Interviewer: The target is N-acetylneuraminate cytidylyltransferase from Bacillota: MNKIMLKEVTREDVDLLFEWANDDTVRENSFNSNKIEYCEHKAWFYRKLQSIDCKIYIGYCNNIPIGQIRIDIEGATAVIGYSVDKHYRGKGYGTLLLNELISKIRHANRNINNVIGRVKDNNFSSQRTFEKAGFVRKIEDETIIYYKSVGE

The starting design is a 71-residue minibinder: MSANDAEDIERLMRAMARLREVVARGETSGELFAEIYHLLERLAPKYPELKAVTDEFLDLAEISYFRRQGN

Here is the predicted structure of the unmutated complex.
Amino acid sequence: MNKIMLKEVTREDVDLLFEWANDDTVRENSFNSNKIEYCEHKAWFYRKLQSIDCKIYIGYCNNIPIGQIRIDIEGATAVIGYSVDKHYRGKGYGTLLLNELISKIRHANRNINNVIGRVKDNNFSSQRTFEKAGFVRKIEDETIIYYKSVGE
Amino acid sequence: MSANDAEDIERLMRAMARLREVVARGETSGELFAEIYHLLERLAPKYPELKAVTDEFLDLAEISYFRRQGN
């Protein structure tokens, strides 16, 4: 299993993130599977880049981008979104993305106590990814909420 | 304000009204997002009074995008 370096995204990453967000598997595993429109994505992305409450990273392995991971900070809680490039799925990179993000949160000068991720109940691959990264599950309706304490 | 800009601001307001309806139905429209995006890109730097319209557009994009996110 290779080491991943998380780098904060810049405006130049907009098209790669759009490609990843519209990947068929990513859409199927999202709570709304409809395709994302490009200018909708651009509006969202550029707003998030300027937000102090959102951090978006690309994970690199040997200078190759393998996936993205993002947090949206809501008080003392960070909400995670991640995805892995289709050519790199099934190789443990999802767990590496989560572990690297947790490390960054623990070393950050933000008062974040908890990290959560929302996963559909039929997305077994992502459920295992969160569990391998040490998250604890809780079911709410058709959504599984994964929690990890990081303030300890 | 020029007559062309006044016309484009009217187009912007009509497109925003249509976008509100589309997003309220849980739908999306790439054509509306593109039209509004490009109008605001040109007009918002010239007219500070369009700040509220820009903020609403970004809120609608975030609502629509949030519906499409998951792990």

Where do they meet?

Designer: The binder's second and third helices lie against a target helix that includes C39 through K48. Its tail reaches the target loop around F31 and the strands bearing Y82 and R118. All structures and effects on binding here are computed, not measured.

Interviewer: What does F57V do in the binder's third helix?

Designer: It is predicted to diminish binding. F57 rests against target A43, and with valine the binder has no reliable placement. The shorter, branched side chain may not reach that small alanine.

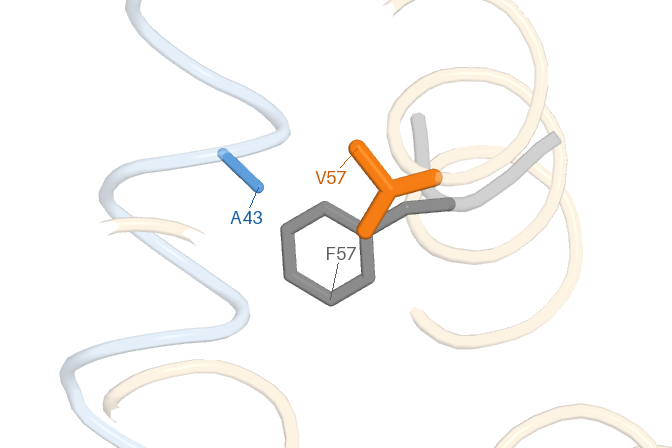
F57V beside target A43, with the old side chain gray, the new one orange and the target blue. Throughout, dashed lines are the polar contacts of just the one model drawn; a bond that most other predictions lack is treated as absent in the text.

Interviewer: And Y37Q, in the second helix?

Designer: That candidate ranks lower than the starting design. Y37 covers target C39, K42 and A43. Glutamine's contacts are uncertain, but a flexible amide probably replaces that broad ring poorly.

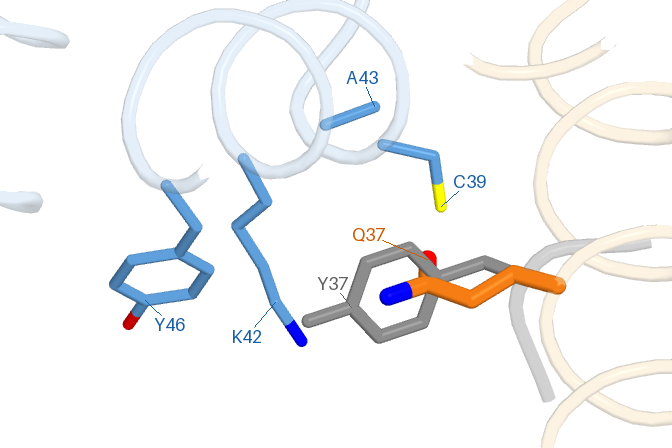
Y37Q with target C39, K42, A43 and Y46.

Interviewer: What about G30T with A34G, on the same helix?

Designer: Together they are expected to hurt. Binder G30 only grazes target E37, while A34 sits against target C39. No dependable pose emerges for the pair. Threonine might crowd the edge, or glycine might loosen the helix, but their effects cannot be separated.

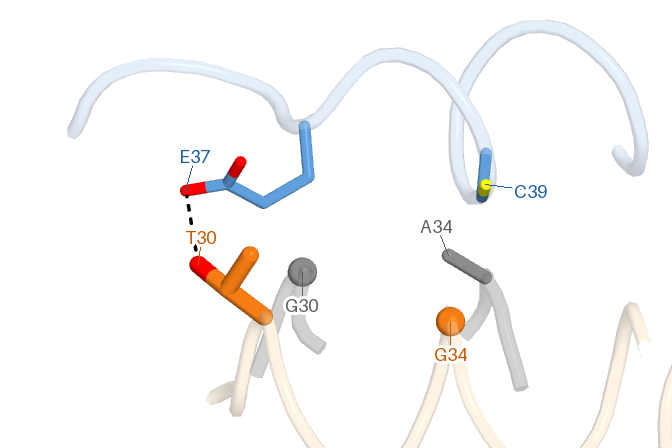
G30T and A34G near target E37 and C39.

Interviewer: How does N71Q fare at the tail's tip?

Designer: It ranks about level, so asparagine stays. N71 hydrogen-bonds to the target backbone at I80, Y82 and R118, and touches F130. The longer glutamine keeps the Y82 bond, leans on target R118 and V119, and pairs backbones with K120. Binder Q69 loses its backbone bond to target F31. The gains and losses appear to cancel.

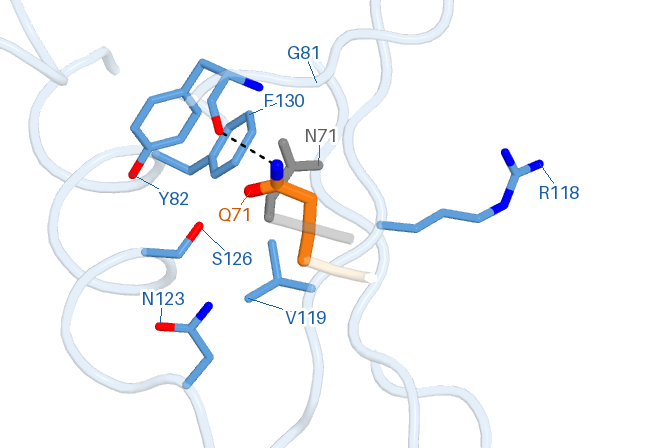
N71Q among target Y82, R118, V119 and F130.

Interviewer: What happens with F57E?

Designer: This is expected to be a weaker binder. The ring against target A43 gives way to a carboxylate, and the complex cannot be modelled with confidence. Alanine offers a charge no partner, and taken with valine, this suggests a need for nonpolar bulk.

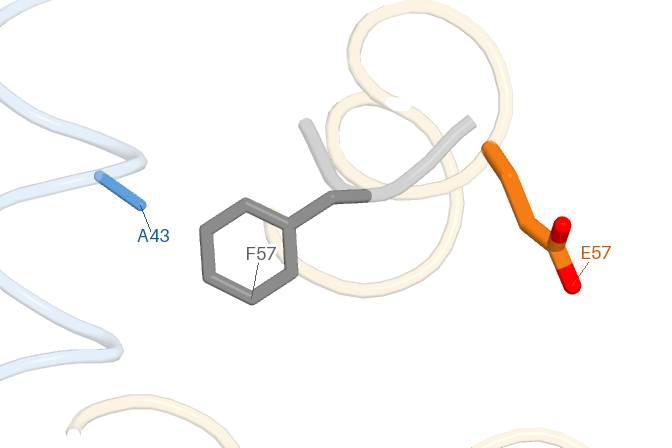
F57E laid onto the earlier design's pose, beside target A43.

Interviewer: Suppose Y37R comes with R67N?

Designer: The candidate ranks lower. It gives up the ring against target C39, K42 and A43, and arginine might be repelled by K42. Binder R67, in the third helix, bonds to target N32 through its backbone, which asparagine could also do in principle. Without a trustworthy pose or separate candidates, neither mutation takes the blame.

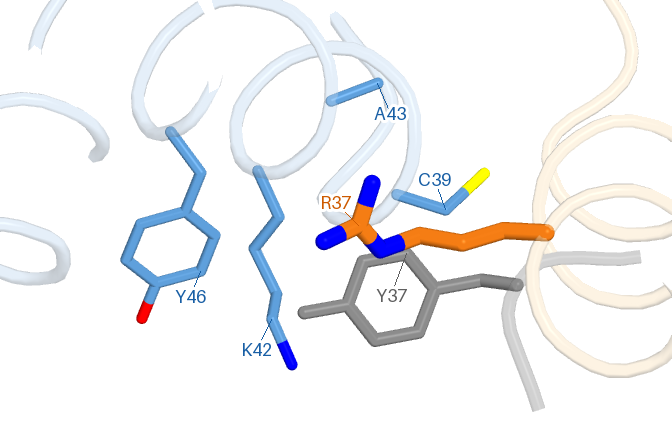
Y37R facing target C39, K42, A43 and Y46.

Interviewer: And E62Y, in the third helix?

Designer: Predicted binding diminishes. E62 forms salt bridges with target R47 and K48. Where tyrosine would settle is unclear, but a neutral ring cannot supply that charge pairing, which may explain the drop.

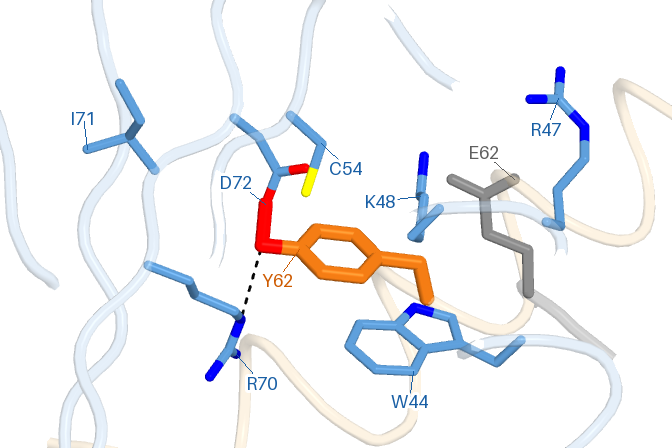
E62Y near target W44, R47 and K48.

Interviewer: What does Y65N do, a turn further along?

Designer: It is expected to hurt. Y65 nestles among target I36, E40, H41 and W44, and hydrogen-bonds to H41. The variant has no convincing fit, and asparagine is probably too short to reproduce either the packing or that bond.

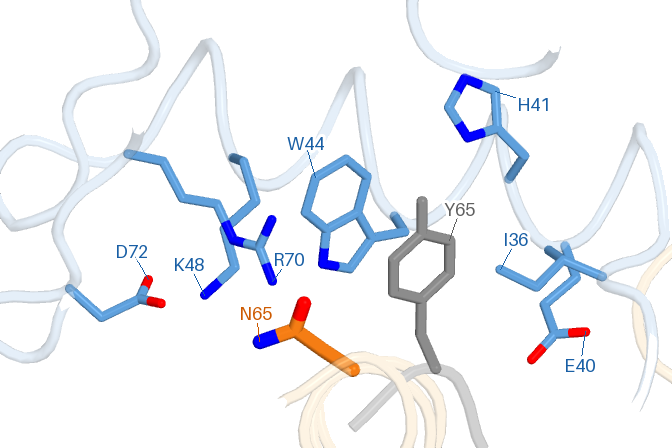
Y65N among target I36, E40, H41 and W44.

Interviewer: How about F57D plus G70S?

Designer: That pair ranks lower, with its placement unresolved. Aspartate removes the ring from target A43, as the other mutations at 57 do. Binder G70, in the tail, lightly brushes target N29 through F31, Y82 and R118. Serine might restrict the tail, though its own effect is unknown.

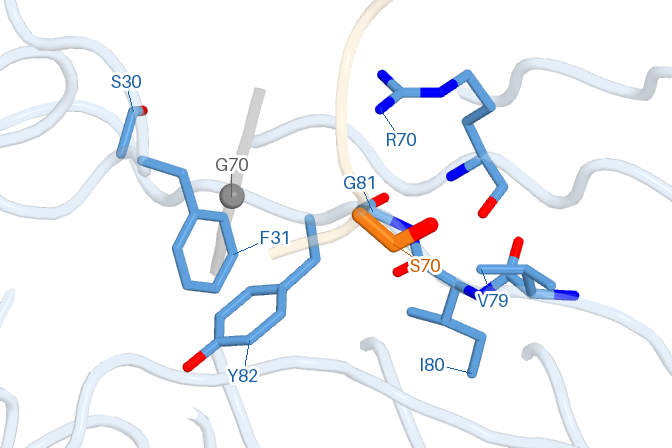
G70S laid onto the earlier design's pose, near target S30, F31 and Y82.

Interviewer: And F33R together with R68Y?

Designer: A weaker binder is expected. F33, in the second helix, lies against target C39 and E40. R68, ending the third, forms a salt bridge with target E40, bonds to the K35 backbone and touches N32 and I36. The new contacts cannot be read reliably, so losing either the ring at 33 or the charge at 68 could be responsible.

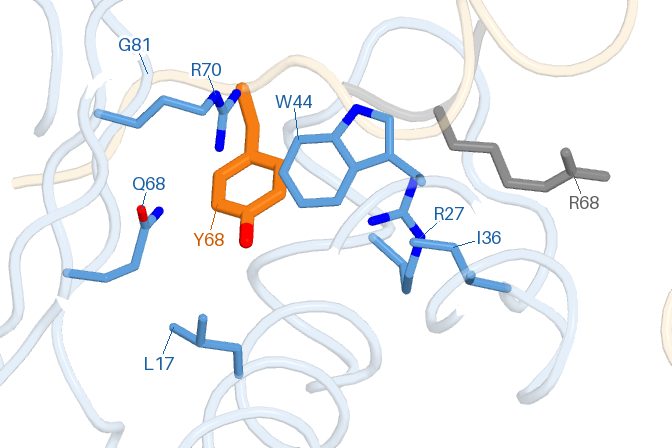
R68Y laid onto the earlier design's pose, with target R27, I36, W44 and R70.

Interviewer: What about R68I alone?

Designer: It is predicted to diminish binding, and yields no credible pose. Isoleucine's side chain can neither pair with target E40 nor donate a hydrogen bond to the K35 backbone, suggesting that this position needs a long, positive residue.

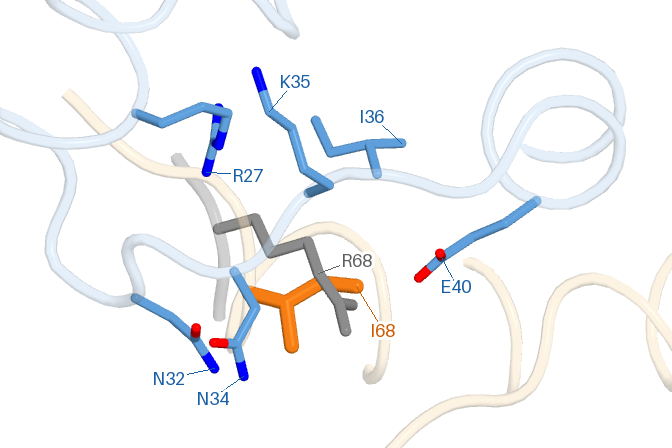
R68I near target N32, K35, I36 and E40.

Interviewer: What comes of Y37F with L58A?

Designer: This candidate ranks higher and becomes the current lead, carrying both mutations forward. F37 keeps target C39 and K42 and touches Y46 in place of A43. In the third helix, A58 retains leucine's contact with target R47 but leaves A43. Binder D55 gains a backbone hydrogen bond to R47, while binder E62 loses its salt bridge there. The hydroxyl at 37 seems dispensable, but these exchanges do not clearly explain the gain, and neither mutation earns the credit alone.

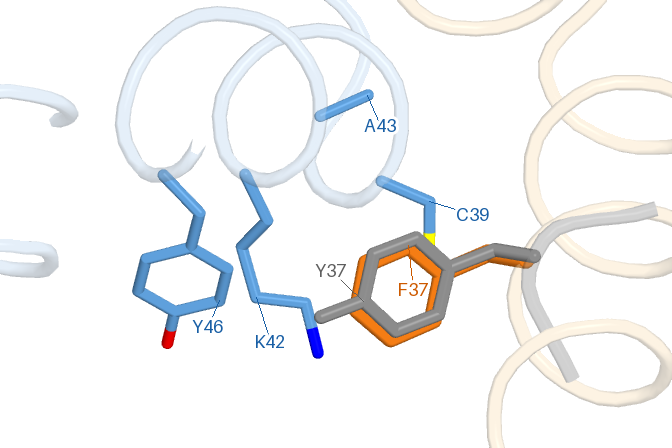
Y37F beside target C39, K42, A43 and Y46.

Interviewer: On that background, what does E62W do?

Designer: It ranks far lower. In the current lead, E62 touches target W44 and pairs with K48. Tryptophan leaves the arrangement undetermined, plausibly because it removes the charge while adding considerable bulk.

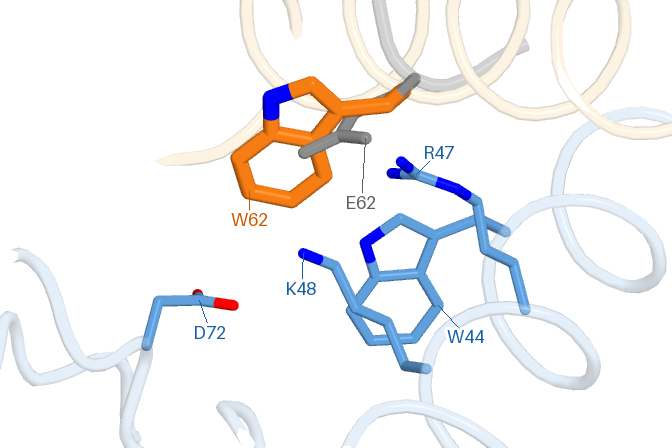
E62W with target W44, R47, K48 and D72.

Interviewer: And Y65F?

Designer: The mutation is expected to hurt. Phenylalanine keeps a ring that could lie among target I36, E40, H41 and W44, but lacks the hydroxyl. That points to the hydrogen bond with H41 mattering, though there is no firm pose to confirm it.

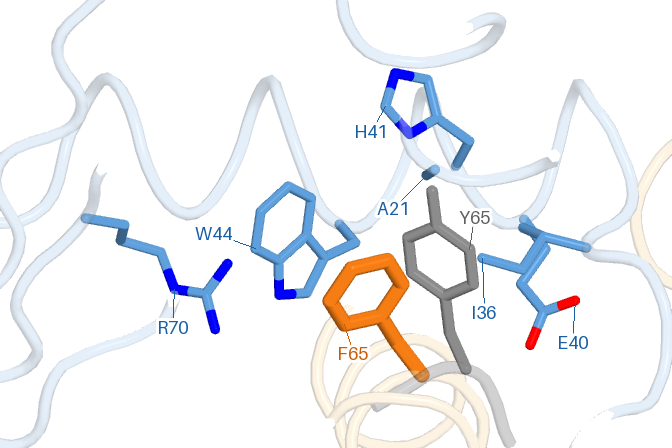
Y65F amid target I36, E40, H41 and W44.

Interviewer: How does E62A compare?

Designer: It ranks below the current lead, and its position on the target is uncertain. Alanine cannot bridge to target K48 and offers little surface to W44. Since small and large neutral replacements all fall short, the charge probably matters.

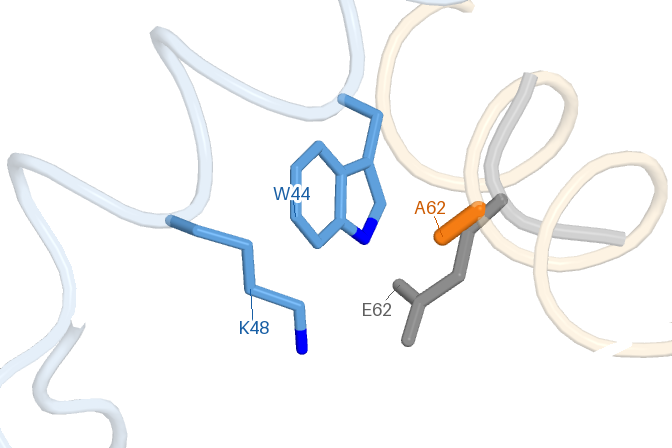
E62A next to target W44 and K48.

Interviewer: What about F33W?

Designer: It is predicted to boost binding greatly, and joins the current lead. Tryptophan preserves phenylalanine's contacts with target C39 and E40 and extends to E37. Elsewhere, binder T28 now rests on target E37, binder A61 meets target W44, and binder E62 recovers its salt bridge with target R47. The larger ring appears to cover the start of the target helix more fully and may help seat the whole binder.

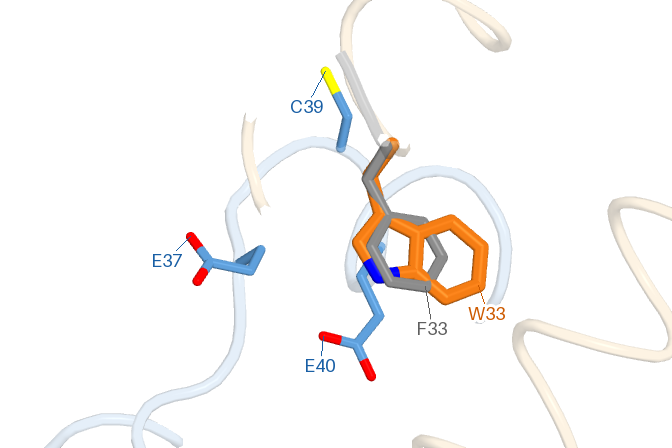
F33W against target E37, C39 and E40.

Interviewer: And R68K?

Designer: This is expected to be a stronger binder, so lysine is kept. Like arginine, it pairs with target E40, bonds to the K35 backbone, touches N32 and I36, and makes backbone hydrogen bonds to R27 and S30. Binder Q69 regains its backbone bond to target F31. The slimmer side chain may let the tail settle, but the unchanged contacts at 68 do not themselves explain the gain.

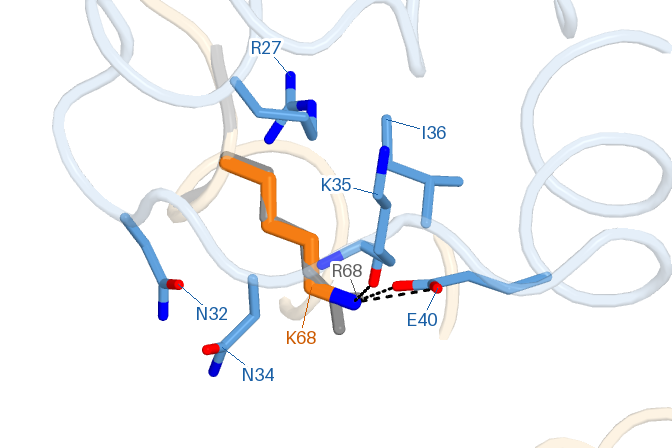
R68K with target R27, N32, K35, I36 and E40.

Interviewer: Which design ranks highest overall?

Designer: The one with F33W, Y37F, L58A and R68K, which ranks far above the start and has a confidently predicted interface: MSANDAEDIERLMRAMARLREVVARGETSGELWAEIFHLLERLAPKYPELKAVTDEFADLAEISYFRKQGN

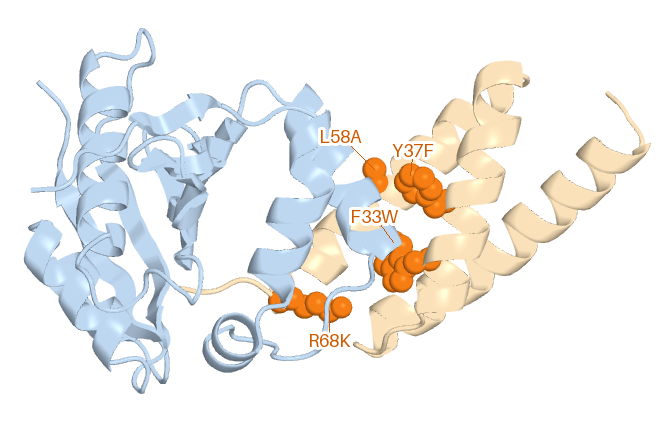
The final complex, with the target pale blue, the binder pale orange and side chains that differ from the start as orange spheres.

Interviewer: So what does this target want from a binder?

Designer: The predictions favor aromatic rings along the target helix: tryptophan at binder position 33 over target E37, C39 and E40, phenylalanine at 57 against A43, and tyrosine at 65, with its hydroxyl available to target H41. Phenylalanine at 37 is favored in combination with alanine at 58.

They also favor complementary charges: glutamate at binder position 62 near target R47 and K48, and a positive residue at 68, preferably lysine, for target E40. The tail's tip accepts asparagine or glutamine for bonding to the target backbone. They argue against trading the rings at 37, 57 or 65 for small or polar side chains, dropping the hydroxyl at 65, or neutralizing 62 or 68.